# A minibinder against a bacterial Aha1-like domain

The binder covered a stretch of β-sheet and the adjoining N-terminal loop and short helix of its target, a bacterial Activator of Hsp90 ATPase homologue 1/2-like C-terminal domain-containing protein. This surface mixed valines and small polar side chains with charged residues and a tryptophan.

Target sequence: MTAPTLDSPRDTWDIDREIVLTRVYDHPIERVFAAWTEPEAITSWFSPAGFTCETLDCDIREGGLWRFVYNGPDGTRWGNRIFFLSIDPPRRLVMDHGSDTDDDPNRFRVTVTFDAQSNGKTVVSLRQLHPTTAQRDGAIGFGAVEIGNTTMDGLARYLDG

Starting binder, 63 residues: MKTIEFSHRDFDVEVVYDDDDELDDVEVHVYTESGREIPEFSERIRKEILKQFAVIREALEDR

Structure prediction before any mutation:
Amino acid sequence: MTAPTLDSPRDTWDIDREIVLTRVYDHPIERVFAAWTEPEAITSWFSPAGFTCETLDCDIREGGLWRFVYNGPDGTRWGNRIFFLSIDPPRRLVMDHGSDTDDDPNRFRVTVTFDAQSNGKTVVSLRQLHPTTAQRDGAIGFGAVEIGNTTMDGLARYLDG
Amino acid sequence: MKTIEFSHRDFDVEVVYDDDDELDDVEVHVYTESGREIPEFSERIRKEILKQFAVIREALEDR
């Protein structure tokens, strides 16, 4: 186990550490991508159903940071911190997502890809890569698939509005 | 003959199919970012790709 192979797809195929969510939006790719990268947009729609989002700091650029709080339906507050690792308009966005704490061992990589279709719609794939299989399974048990799907449904409502 | 293109992880995927094809019969092509086709991948990976394809196909073909 000395060095990973360059360009090897096997280095990134860890299905047991991943959650993949997919949606099709009836909007052009440039508009869908902008909804993820414009601060006024993402800060208004990026929350699960039943949650509200309070932005503390927002700097959306490569190397930038977004700090926010989800207020849950039971009153629980969840501090969040997202680092923007790569912003490649209009097809790809890479983020590191976790709690609003230093040293969070449960941070996960989020890769969002955008693919324009011939009928004018946009396919969005959101891939969460967790550090270990146990952490991915814990996230699923906590409801991460349902939480993520309601968030992506909120994007559709934002785009339609 | 129809084609759906999407990204799966760090790879570009192209699925070629006819409306009458069963999921197991569709033609799946996977490419690295450099454009090199990956000629073989596990049945588990194929199943994950087909899950995404099915969601996309249904959403695109609903009218």

All structures and binding outcomes here came from computed models and the scoring of their interfaces, not from measurements. Each mutant was compared with the template, meaning the best design up to that point. The starting binder had no reliably modelled position on the target.

## A binder loop and the end of the helix

The first mutant swapped binder Glu33 to Lys, at a loop position with no assignable contacts. The swap was predicted to be tolerated, with no real change. The lysine lay near target Arg91, a like charge unlikely to help with docking, and the template stayed.

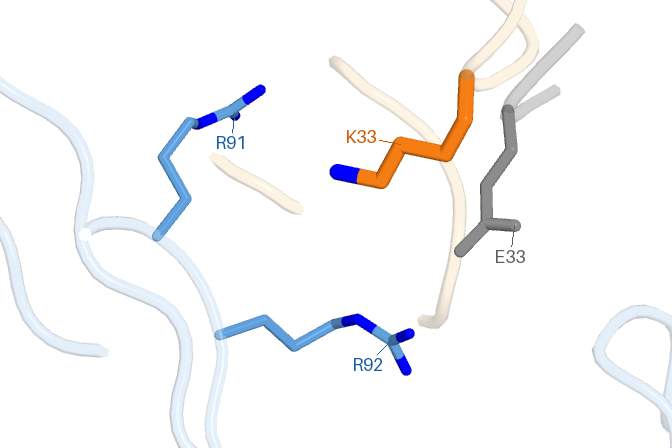
Binder Glu33 to Lys near target Arg91 and Arg92, with the old side chain gray, the new one orange and target residues blue. Dashes in these pictures mark polar contacts in a single prediction; the text follows the consensus of the predictions, so the two can differ.

Binder Leu60, near the end of the helix and also without known partners, was swapped to Asp. This was predicted to be neutral. Asp60 formed a salt bridge with target Lys121, but that was apparently too little to anchor the binder, and it was not kept.

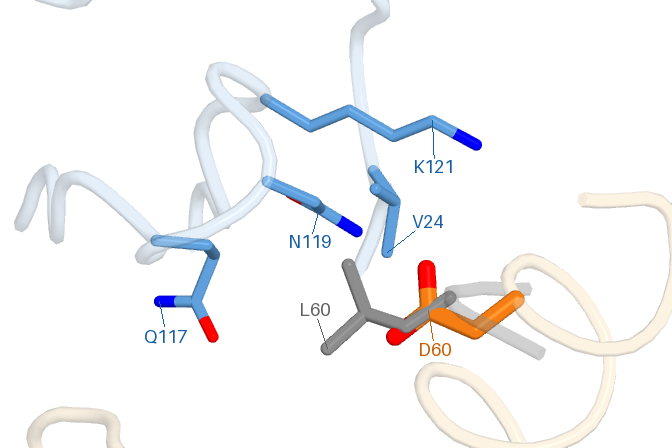
Binder Leu60 to Asp, with target Val24, Gln117, Asn119 and Lys121.

## The first strand, its loop and the helix face

One mutant combined binder His8 to Ala, in the first strand, with Arg36 to Lys, in a loop. Neither old residue had dependable contacts. The pair was predicted to be highly advantageous and became the template. Ala8 packed against target Trp13, while Lys36 made no lasting contact. A small nonpolar side chain may have let the strand settle beside the indole ring, although neither swap was tested alone.

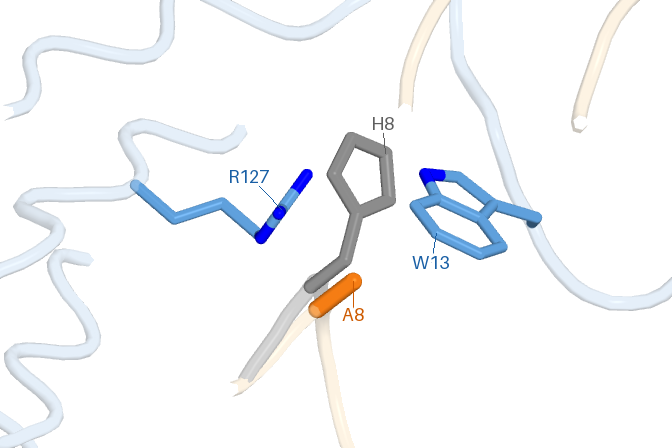
Binder His8 to Ala, with target Trp13 and Arg127.

Next came binder Glu5 to Leu with Gln52 to Tyr. Glu5 had made a backbone hydrogen bond to target Gln117; Gln52, in the helix, had rested on target Val20 and hydrogen-bonded to Thr22, Ser125 and Arg127. The prediction marked the combination as damaging, and it was dropped. Leu5 kept the backbone bond, but Tyr52 retained only the Val20 packing. A rigid ring probably could not replace an amide that both donates and accepts hydrogen bonds, though a cost from Leu5 was not excluded.

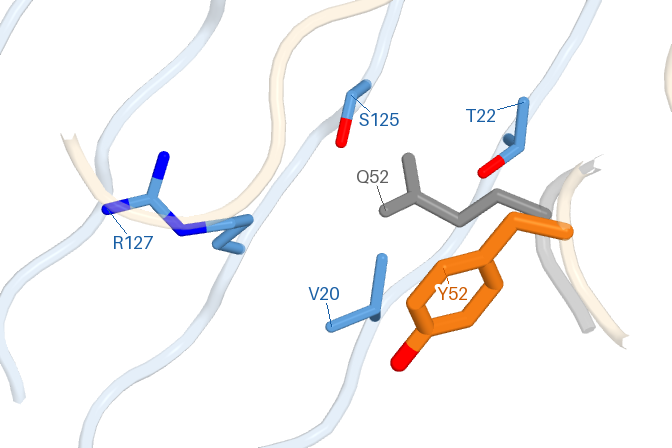
Binder Gln52 to Tyr, with target Val20, Thr22, Ser125 and Arg127.

Binder Arg9, in the loop after the first strand, was swapped to Gly. It had leaned on target Thr12, Trp13 and Arg127 and hydrogen-bonded to the Thr12 backbone. Removing the side chain was predicted to be advantageous, and Gly9 entered the template. Its backbone bonded to target Arg127, binder Asp10 gained a salt bridge to that arginine, and binder Glu48 reached target Trp13. Some contacts disappeared, including the bond from binder Gln52 to Arg127. Taking away a neighbouring positive charge plausibly cleared the way for the aspartate.

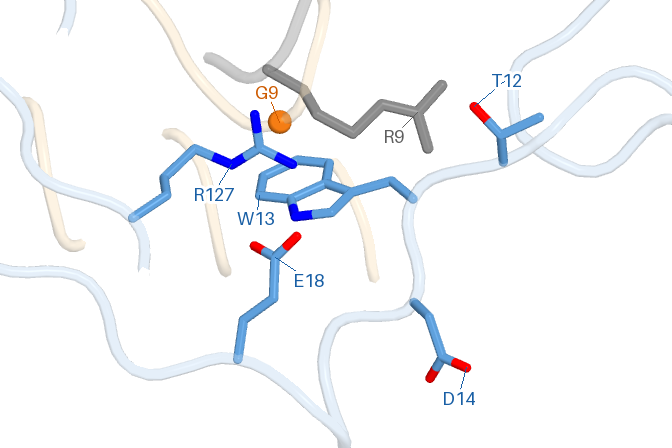
Binder Arg9 to Gly, with target Thr12, Trp13 and Arg127.

## The end of the helix and nearby sheet

Binder Phe41 to Trp was paired with Leu60 to Gln. Phe41 sat in a loop without persistent target contacts, whereas Leu60 now lay against target Val24 and Lys121. Together the swaps were predicted to be damaging and were discarded. Trp41 found no steady partner, Gln60 traded the packing for a hydrogen bond to target Gln117, and binder Gln52 lost its bonds to target Thr22 and Ser125. Once docked, the helix may have needed a nonpolar residue here, but the bulkier Trp41 could also have disturbed the fold.

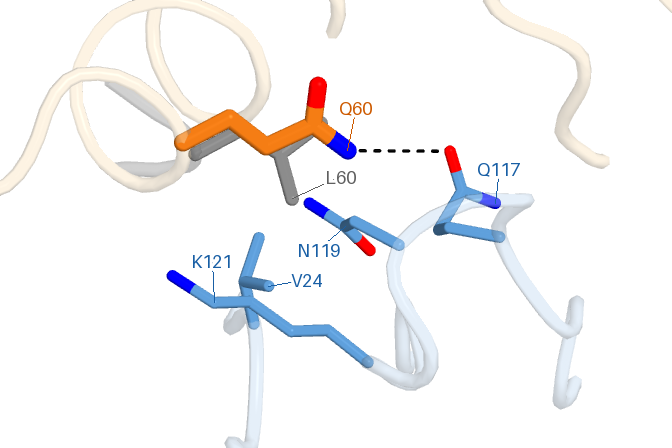
Binder Leu60 to Gln, with target Val24, Gln117, Asn119 and Lys121.

Another mutant swapped binder Ala8 to Phe and Leu60 to Ile, replacing side chains that touched target Trp13, and Val24 and Lys121, respectively. The models predicted this to be tolerated, without gain, so the template stood. Phe8 reached target Trp13 and Ile15; Ile60 packed against target Val24 and Gln117 and made a backbone bond to Lys121. The binder shifted, however, and its Ser7 lost a hydrogen bond to target Asp115, so gains and losses may have cancelled.

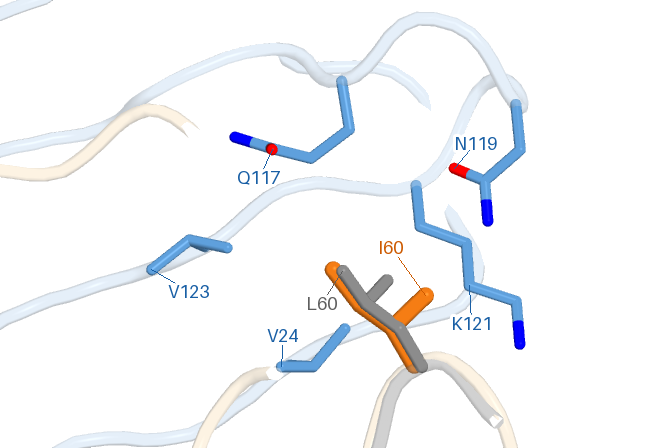
Binder Leu60 to Ile, with target Val24, Gln117, Asn119, Lys121 and Val123.

## The strand pairing

Binder Glu5, whose backbone bonded to target Gln117, was swapped to Pro. Proline was predicted to be advantageous and was carried forward. The same bond remained, so the contacts did not explain the gain. Proline can still accept a bond through its carbonyl, and its ring may have held the strand in a suitable shape.

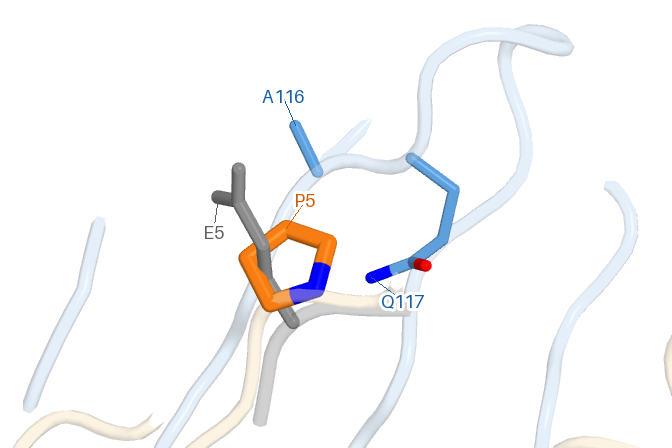
Binder Glu5 to Pro, with target Ala116 and Gln117.

Binder Ser7 to Thr came with Phe11 to Tyr. Ser7 had packed against target Thr113 and bonded to Asp115 through both backbone and side chain; Phe11, in the second strand, had only grazed target Trp13. This pair was predicted to be advantageous, and both swaps joined the template. Thr7 kept the serine's contacts and added a hydrogen bond to target Arg91, while Tyr11 packed against Trp13. Threonine's preference for strands and the fuller aromatic contact could each have helped.

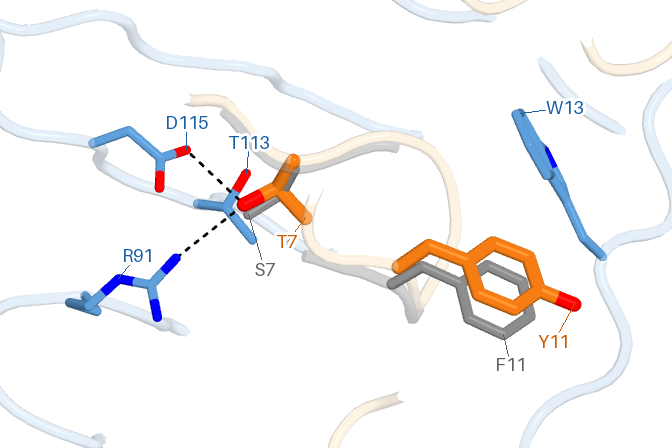
Binder Ser7 to Thr and Phe11 to Tyr, with target Trp13, Arg91, Thr113 and Asp115.

## Around target Trp13 and Gln117

In the helix, binder Ile45 was swapped to Leu where it met target Trp13. Conservative as it was, the swap was predicted to be damaging, and Ile45 stayed. Leucine still touched the tryptophan, and binder Gly9 recovered a backbone bond to target Arg127 that came and went between models, but binder Gln52 lost its bond to target Ser125. The different branching may have nudged the helix.

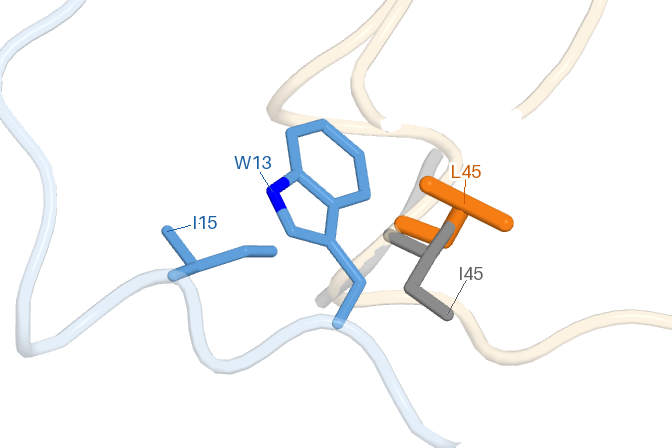
Binder Ile45 to Leu, with target Trp13 and Ile15.

Binder Ile4, which only brushed target Gln117 from the first strand, was swapped to Glu. The predicted effect was severely damaging, and the mutant was rejected. Glu4 made just as little contact, while binder Leu60 came away from target Val24. The isoleucine had probably packed within the binder, holding strand and helix together in a way a charged residue could not.

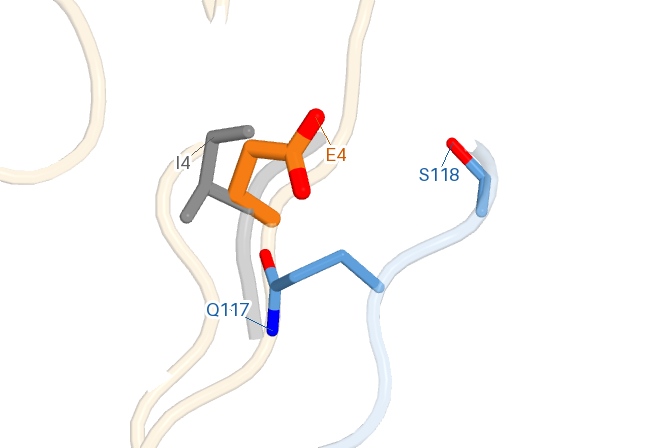
Binder Ile4 to Glu, with target Gln117 and Ser118.

Binder Ala8, against target Trp13, was then swapped to Lys. This was predicted to be tolerated but no better, and Ala8 remained. Lys8 kept the packing and formed a salt bridge with target Glu18. Meanwhile binder Asp10 switched from target Arg127 to Arg92, and binder Thr7 and Glu48 let go of target Arg91 and Trp13, respectively. The contacts seemed to have been rearranged without net benefit.

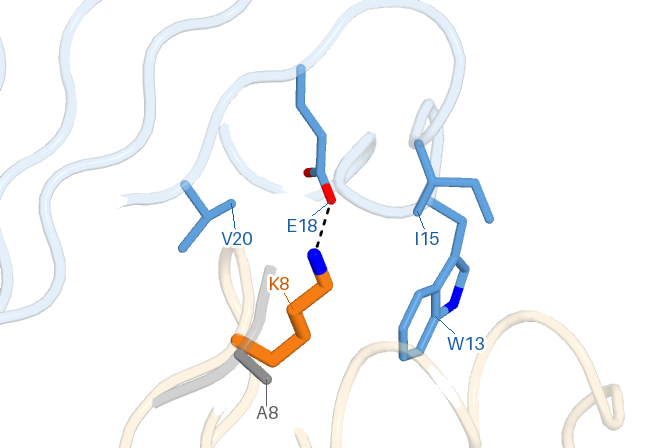
Binder Ala8 to Lys, with target Trp13, Ile15, Glu18 and Val20.

Swapping binder Pro5 to Glu restored the starting residue at the backbone bond to target Gln117. The reversal was predicted to be damaging, so proline was retained. The bond survived, but binder Thr7 lost target Arg91 and binder Leu60 lost target Val24, consistent with proline helping to position the strand.

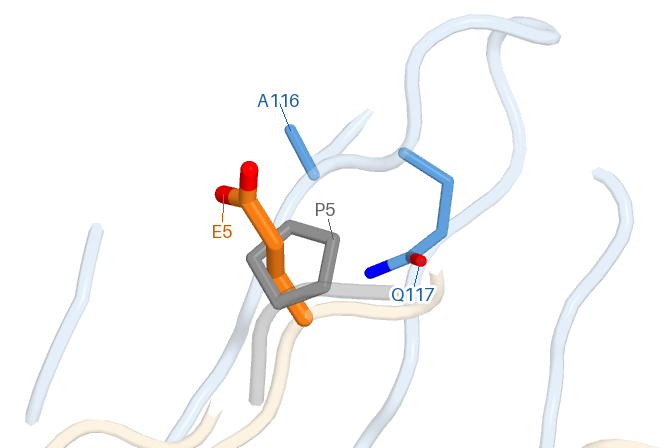
Binder Pro5 to Glu, with target Ala116 and Gln117.

## Target Arg127 and the neighbouring sheet

Binder Asp10 to Glu was combined with Glu48 to Arg. Asp10 had formed the salt bridge to target Arg127, and Glu48 had packed against target Trp13 and Ile15. By prediction the pair was tolerated, leaving the template unchanged. Glu10 made only glancing contact with Arg127. Arg48 kept the packing and paired with target Glu18, but brought its charge close to Arg127, which may have offset the new salt bridge.

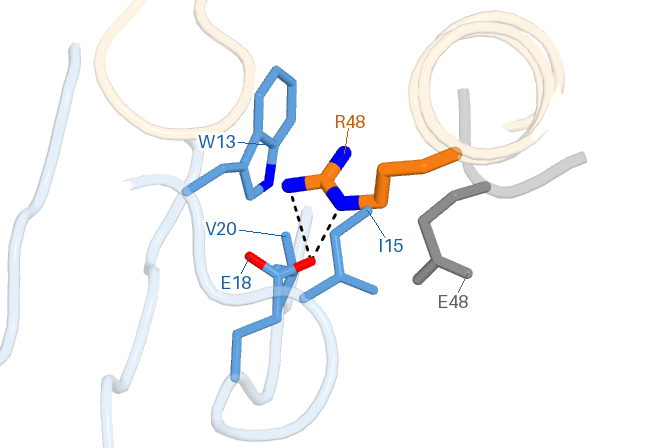
Binder Glu48 to Arg, with target Trp13, Ile15, Glu18 and Val20.

Binder Phe6, a first-strand residue in light contact with target Asp115 and Val123, was swapped to Ser. This was predicted to be very damaging and was not adopted. Ser6 only skimmed Asp115, and binder Gln52 lost its contacts with target Val20 and Ser125. Like Ile4, the phenylalanine had probably supported the helix from within the binder's core.

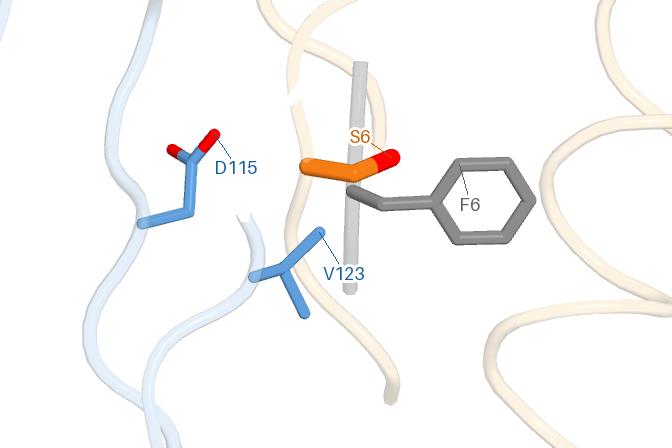
Binder Phe6 to Ser, with target Asp115 and Val123.

Binder Asp10 to Glu was also tried with Ile45 to Leu, altering the partners of target Arg127 and Trp13. The combination was predicted to be damaging and was set aside. Glu10 formed salt bridges with target Arg92 and Arg127, and Leu45 still touched Trp13. Since Leu45 had been unfavorable alone, it was the likelier cause, and the added salt bridge did not compensate.

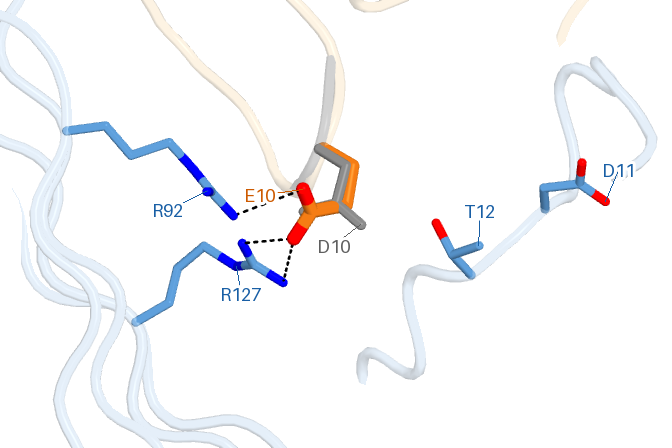
Binder Asp10 to Glu, with target Asp11, Thr12, Arg92 and Arg127.

## What the target wanted from a binder

The best design carried Glu5 to Pro, Ser7 to Thr, His8 to Ala, Arg9 to Gly, Phe11 to Tyr and Arg36 to Lys. Its interface was modelled with confidence, and its predicted binding was far better than at the start.

Final binder: MKTIPFTAGDYDVEVVYDDDDELDDVEVHVYTESGKEIPEFSERIRKEILKQFAVIREALEDR

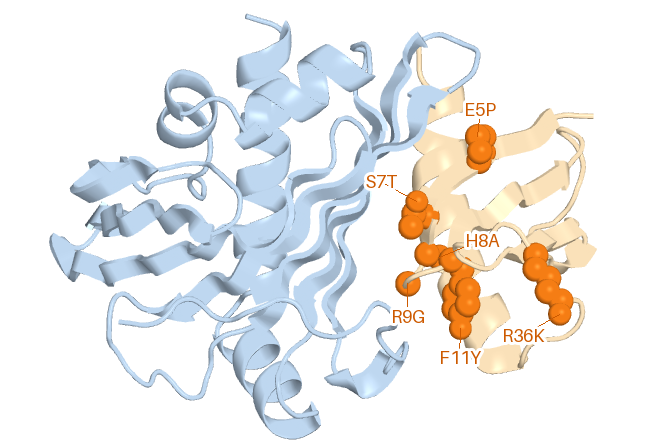
The final complex, with the target pale blue, the binder pale orange and side chains that differ from the start as orange spheres.

The predictions favored a binder strand bonded by its backbone to target Asp115 and Gln117, with proline at position 5 and a small hydroxyl side chain at 7. Binder Gly9 suited the loop, while acidic Asp10 and Asp12 paired with target Arg127 and Arg91. Target Trp13 was enclosed by binder Ala8, Tyr11, Ile45, Glu48 and Ile49, with room for larger residues at 8 but a preference for isoleucine over leucine at 45.

Along the helix, the favored design paired binder Arg44 with target Asp16 and placed the Gln52 amide at target Thr22 and Ser125. Nonpolar binder Val55, Ile56, Ala59 and Leu60 covered the patch formed by target Thr22, Val24, Lys121 and Val123.

The predictions argued most strongly against polar replacements for binder Ile4 and Phe6, despite their slight target contact. Tyrosine at 52 and glutamine at 60 were also suspect, though only from paired swaps, and extra salt bridges brought no predicted gain when other contacts were given up for them.